# Designing a minibinder against 3-deoxy-D-manno-octulosonic acid kinase

The target is 3-deoxy-D-manno-octulosonic acid kinase from Gammaproteobacteria, or possibly one domain of it. The binding site consists mostly of loops, bordered by residues from strands and helices. It is rich in arginine and also includes leucine, tyrosine and tryptophan.

Target sequence: MAVQTAAETEVAPQDRFDYFWNQRGEWVEEPNVRRGGESGVQRVMGRDGQLLYAKRQTGHIYRSWLHPFGRPTVLRELDALTGVSRLGVRVPQIVFCGAQPDPQYKWRALLVTKSLDGFDELEKWEAAGGRAQYGEAVYERVLKDLAQNLARMHKGRWQHSCIYIKHVFVRVTGEGDSAQVEVALIDLEKCRQRLTAYRAAAHDMKQLRRHSSFSDTDWKKLVYFYETAFGSAIKGL

The binder is a 76-residue miniprotein that meets this site with two helices.

Starting design: SLARKLEVLGEFMAAYAFEVNMRGEALDDADYDLRKSGGSAAGRAQYRRDRAAALAHFNREVGLFIEDFNSFMRKA

This is the structural model for those sequences.
């Protein structure tokens, strides 16, 4: 079972699984041996010098009505990345996703995504002087782009579930009034659909408030842009 | 319509399964942390808190799903 993107078209799917599974790099998330298996994330270098994130799992499964005997959990994350991306939300691009049987474990599973080249965590970008360099008008555009990505995701009933400020990335390029602003969201491992857009919105926006250091002024601006894009107010924001 | 009702039922079943899996993952994490503590008194106390938190979260989320589902079925 393997899923590919166009970015890695020169190698057969099974050969690509073995290639990425055996490629090693710097740990981003040390292997977690809980849940009867392992799960970890490494930063690895692709063939063209592109930085990639490889999530590897062994024996890490979930069960559902459609998969009563279990399915690798990276496939749940793949479903979320695909669904959220189709709504126009900036999320990491999938390079490869696949699963194969393992004689000693139920499954080996692999999800490889591109690094967000030129992006940085929003708070790190601000702390490094990005806000001061580009000015308040550009910073407002950062808040607006973040709000619009969140609203698109929530209007599709997708709840991120891990929307901490450290999972919000920003890239600002160019100069002055023509500067380009791009916000992206990462870490969709718990992302799933709710029955209503409001339920997804209420959860994530309250979570973001609790796990960010936005000033009251900046938060109010973010909420204004968010509710405008979402189309209605969220109680308690 | 019958088609929309079946779709909503399927989404409810998927959401419930998701919460069951999240509860299981949280309980597995609690078990791992307890084992790593060597079963110390502090580790056992944290284990009880972790289990209570996982169950409380599950009950809260399932309650919200039931509310949303009942609201939809009244309108339909």
């Amino acid at each position: 079972m393997a899923v590919q993107t166009a970015a890695e078209t020169e190698v057969a799917p099974q050969d690509r699984f073995d290639y990425f599974w055996n490629q090693r790099g710097e740990w981003v998330e040390e292997p977690n041996v809980r849940r009867g298996g392992e799960s970890g994330v490494q930063r690895v270098m692709g063939r063209d010098g592109q930085l990639l994130y490889a999530k590897r799992q062994t024996g890490h499964i979930y069960r559902s009505w459609l998969h009563p005997f279990g399915r690798p959990t990276v496939l749940r994350e793949l479903d979320a990345l695909t669904g959220v991306s189709r709504l126009g939300v900036r999320v990491p691009q999938i390079v490869f996703c696949g699963a194969q049987p393992d004689p000693q474990y139920k499954w080996r599973a692999l999800l490889v995504t591109k690094s967000l080249d030129g992006f940085d965590e929003l708070e790190k970008w601000e702390a490094a002087g990005g806000r001061a360099q580009y000015g308040e008008a550009v910073y407002e555009r950062v808040l607006k782009d973040l709000a619009q990505n969140l609203a698109r995701m929530h209007k599709g009933r997708w709840q991120h579930s891990c929307i901490y400020i450290k999972h919000v990335f920003v890239r600002v390029t160019g100069e002055g009034d023509s500067a380009q602003v791009e916000v992206a969201l990462i870490d969709l491992e718990k992302c799933r659909q709710r029955l209503t857009a409001y339920r997804a919105a209420a959860h994530d926006m309250k979570q973001l408030r609790r796990h960010s250091s936005f000033s009251d002024t900046d938060w109010k601006k973010l909420v204004y842009f968010y509710e405008t894009a979402f189309g209605s107010a969220i109680k308690g924001l | 319509s019958l088609a929309r009702k079946l779709e909503v039922l399927g989404e409810f079943m998927a959401a419930y399964a998701f919460e069951v899996n999240m509860r299981g993952e949280a309980l597995d994490d609690a078990d791992y942390d307890l084992r790593k503590s060597g079963g110390s008194a502090a580790g056992r106390a944290q284990y009880r808190r972790d289990r209570a938190a996982a169950l409380a979260h599950f009950n809260r989320e399932v309650g919200l799903f039931i509310e949303d589902f009942n609201s939809f079925m009244r309108k339909a």

All structures and effects on binding described here are computed, and none has been measured. Each design makes one substitution in the best design so far and is compared with it.

1. What does L64Q, in the binder's second helix, do? It is predicted to weaken binding. L64 rests against target R199, whose side chain offers a hydrocarbon stretch beneath its charged tip. The glutamine design cannot be placed reliably on the target, so the value of that nonpolar contact is an inference. Leucine stays.

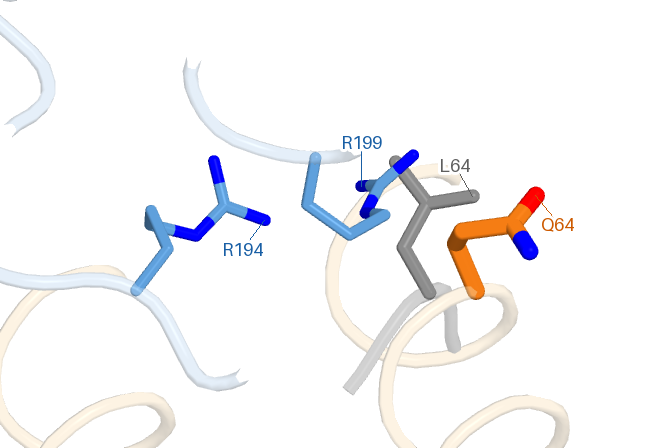
L64Q near target R194 and R199, with the old side chain in gray, the new one in orange and target residues in blue. Each close-up shows one of several predicted models, with close polar atoms joined by dashes; a bond that most other predictions lack is treated as absent in the text.

2. How does A17M, in the first helix, fare? This substitution is predicted to strengthen binding. Alanine reaches only target S64, whereas methionine also lies against R63 and W65. The longer, flexible side chain probably covers surface that a methyl group leaves bare. This becomes the best design so far.

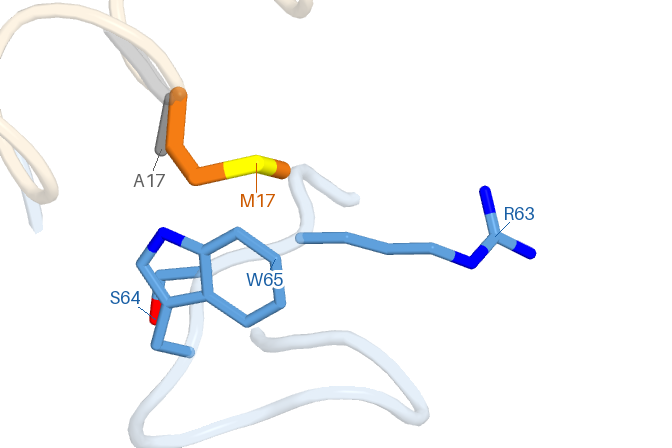
A17M beside target R63, S64 and W65.

3. What happens to L64Q with M17 in place? Binding is again predicted to weaken. As before, leucine contacts target R199, and the glutamine design has no dependable bound structure. The change in the first helix does not appear to alter the preference here, and L64 is kept.

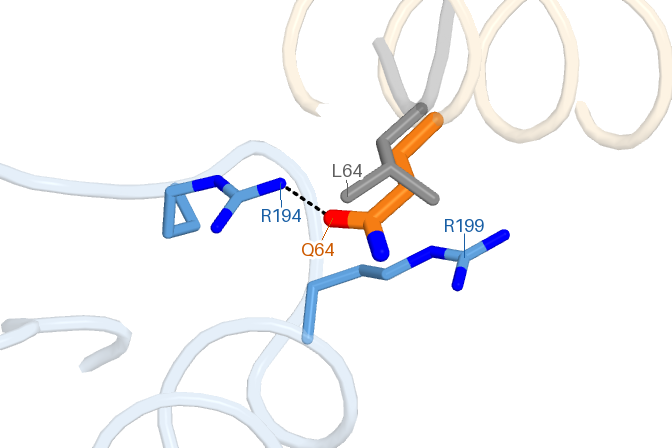
L64Q with target R194 and R199.

4. What comes of D68N, one turn further along the second helix? It is predicted to weaken binding greatly. D68 touches target L195 and forms a salt bridge, a pairing of opposite charges, with R199. The new design's placement is uncertain, but asparagine is nearly the same size as aspartate and is neutral, which points to the lost charge as the cause. D68 stays.

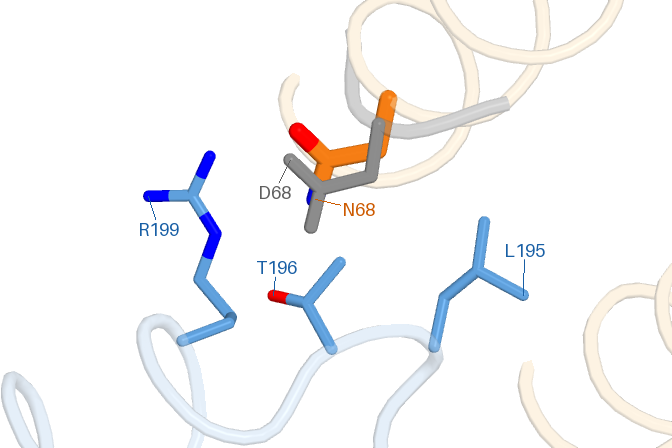
D68N laid onto the earlier design's pose, with target L195, T196 and R199.

5. How does the second helix respond to E61S? Much weaker binding is predicted. E61 forms salt bridges with target R192 and R194. No trustworthy arrangement emerges with serine, which presumably lacks both the reach and the charge to engage those arginines. Glutamate is retained.

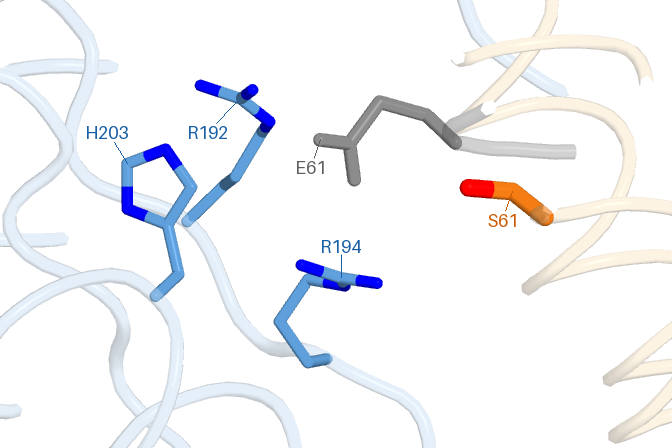
E61S near target R192, R194 and H203.

6. What is the effect of V8I, early in the first helix? The substitution is predicted to weaken binding. Valine sits against target L195, while the larger isoleucine only grazes it. Elsewhere, binder D68 and F72 gain contacts, and binder D28 loses touch with target R35. The extra bulk may shift the binder, but these mixed changes do not clearly explain the result. V8 remains.

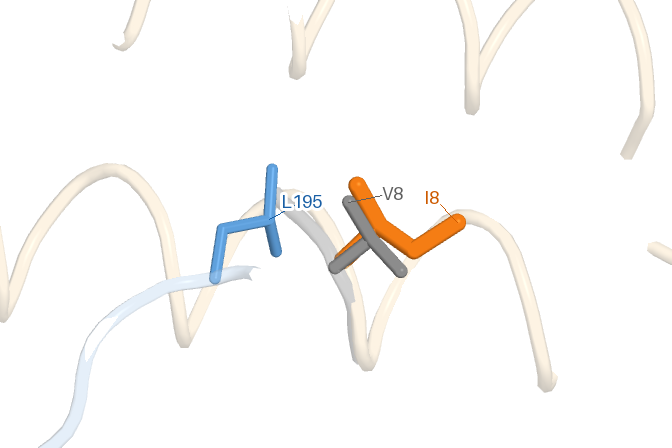
V8I next to target L195.

7. What about D29E, further along the first helix? Predicted binding is essentially unchanged. Aspartate pairs with target R34 and R35, while the longer glutamate pairs only with R34. Binder D28 also loses its contact with target R35. These differences seem to matter little, and the substitution is not carried forward.

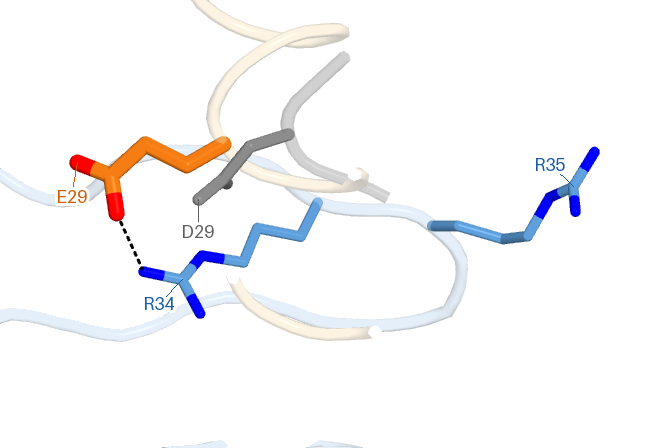
D29E with target R34 and R35.

8. Where does D68L lead? It is predicted to weaken binding sharply. Leucine could in principle suit the neighboring target L195, but it cannot replace aspartate's salt bridge to R199, and the design finds no convincing position on the target. As with asparagine, the missing negative charge is the likely reason. Aspartate stays.

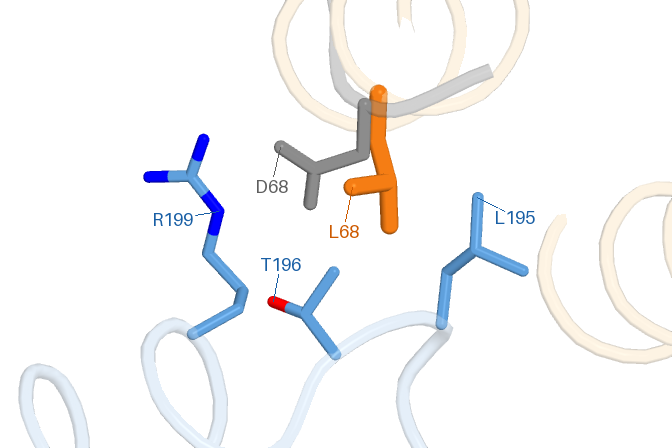
D68L overlaid on the earlier design's pose, with target L195, T196 and R199.

9. What follows from M17G in the first helix? A large weakening of binding is predicted. Methionine lies across target R63, S64 and W65, and glycine has no side chain to offer them. Glycine also tends to destabilize helices. Either effect could contribute, though there is no reliable complex to inspect. M17 is kept.

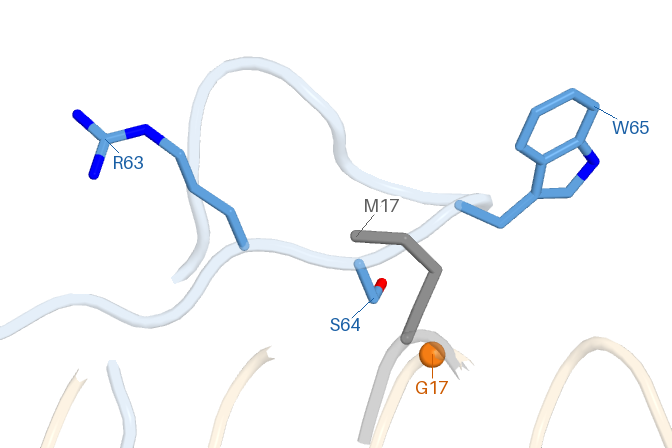
M17G beside target R63, S64 and W65.

10. How does F72L, near the end of the second helix, turn out? It is predicted to strengthen binding greatly. Phenylalanine makes no consistent contact with the target, whereas leucine settles against L195 and T196, suggesting that a smaller, branched side chain fits better than a ring. Binder E25 also gains a salt bridge to target R35. The gain comes even though binder V8, M22 and E61 lose interactions with target L195, K190 and R192, respectively. The best design so far now carries A17M and F72L.

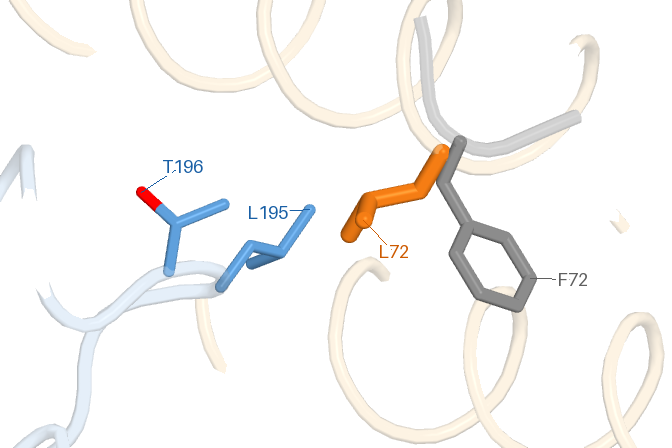
F72L with target L195 and T196.

11. What does F12Q do in the first helix? Binding is predicted to weaken substantially. F12 only brushes target L195, and the glutamine design cannot be positioned with confidence. So light a contact does not explain so large an effect; the ring may also support the binder's own fold. Phenylalanine remains.

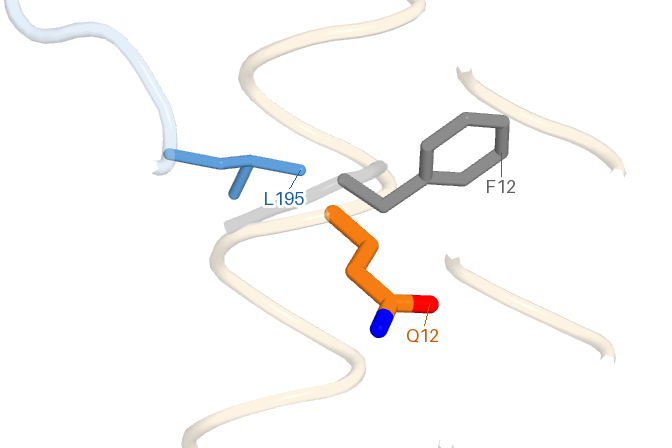
F12Q near target L195.

12. What is the result of F65D, in the second helix? Stronger binding is predicted. Phenylalanine lies against target R192, R194 and L195. Aspartate keeps the L195 contact and forms salt bridges with the arginines, so it probably matches this positively charged patch better. In the first helix, binder F18, E19 and M22 pick up contacts with target C191, R192 and K190, respectively. F65D joins the best design so far.

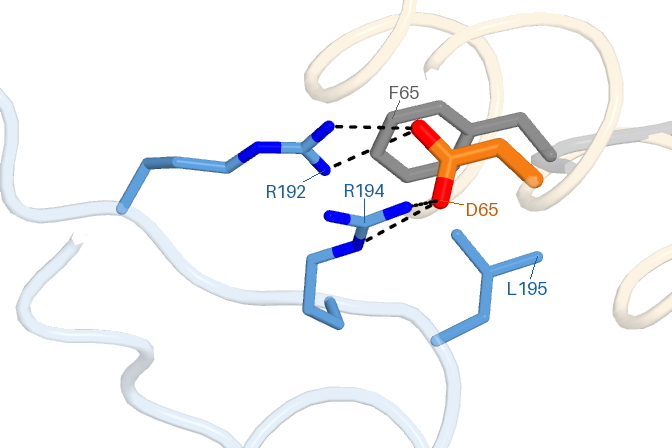
F65D among target R192, R194 and L195.

13. What happens with R35L in the binder's first helix? It is predicted to weaken binding severely. The binder's R35 makes only glancing contact with target V33, and the leucine design yields no credible bound arrangement. The contacts leave this result unexplained, and arginine is retained.

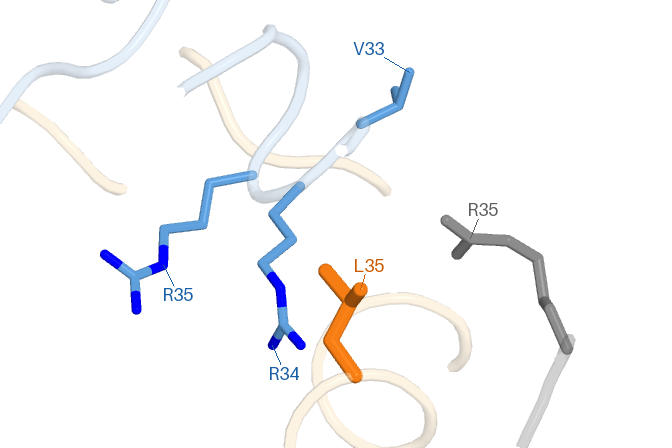
Binder R35L laid onto the earlier design's pose, with target V33, R34 and R35.

14. How does D29R, a charge reversal in the first helix, play out? It is predicted to leave binding about the same. Aspartate's salt bridges to target R34 and R35 disappear, and arginine only skims target N32 and R34. Binder M17 meanwhile gains contact with target S64. Together with D29E, this suggests that position 29 contributes little, perhaps because water competes well for these charges. D29 stays.

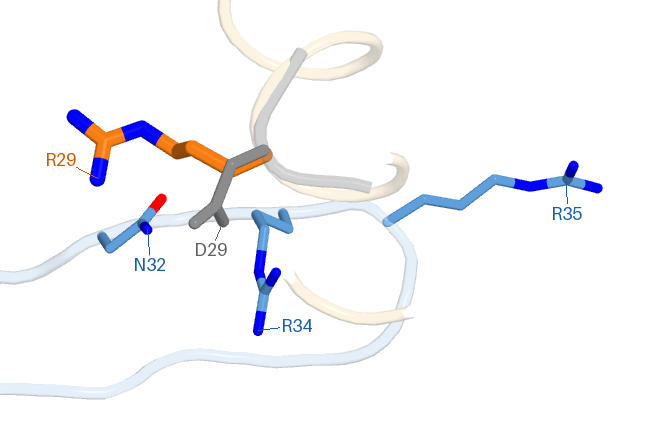
D29R with target N32, R34 and R35.

15. What does D68H bring to the second helix? The prediction is that binding weakens greatly. Histidine touches target L195 and R199, but lacks aspartate's salt bridge to R199 and its contact with T196. Binder E61 now pairs with R199, apparently without making up the loss, while binder F18 loses contact with target K190 and C191, and E19 no longer rests against R192. Histidine is usually neutral, so this fits the need for negative charge inferred from asparagine and leucine. D68 is kept.

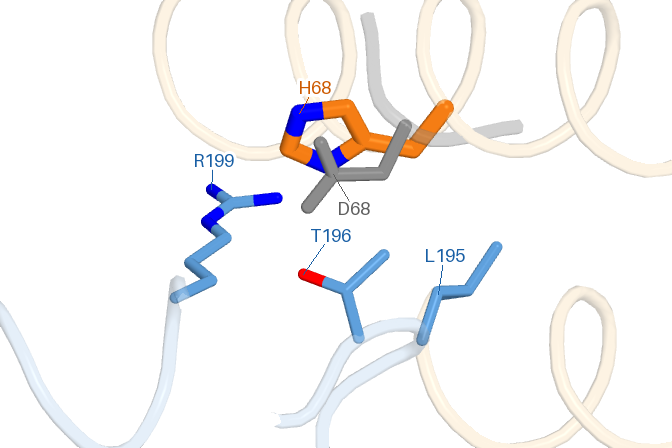
D68H with target L195, T196 and R199.

The best design overall combines A17M, F65D and F72L. It is predicted to bind much more strongly than the starting design, and its interface is modeled with confidence.

Final design: SLARKLEVLGEFMAAYMFEVNMRGEALDDADYDLRKSGGSAAGRAQYRRDRAAALAHFNREVGLDIEDFNSLMRKA

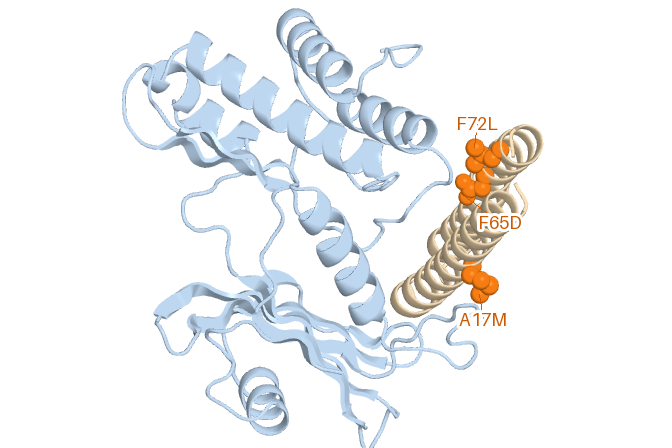
The whole final complex, with the target in pale blue, the binder in pale orange and the side chains that differ from the start as orange spheres.

The predictions favor a second helix that presents acidic side chains to the target's arginines: E61 to R194, D65 to R192 and R194, and D68 to R199. They also favor well-fitted nonpolar side chains nearby, with binder L64 against target R199, L72 against L195 and T196, and F12 beside L195. On the first helix, methionine at position 17 does better than alanine or glycine, probably because it reaches target R63 and W65.

The changes to avoid, on these predictions, are removing the negative charge at binder position 61 or 68, placing glutamine at 12 or 64, and shrinking the side chain at 17. Valine is preferred over isoleucine at binder position 8, and arginine over leucine at 35, for less clear reasons. Position 29 tolerates either charge, so a salt bridge in a model is not by itself evidence that a residue carries the interface.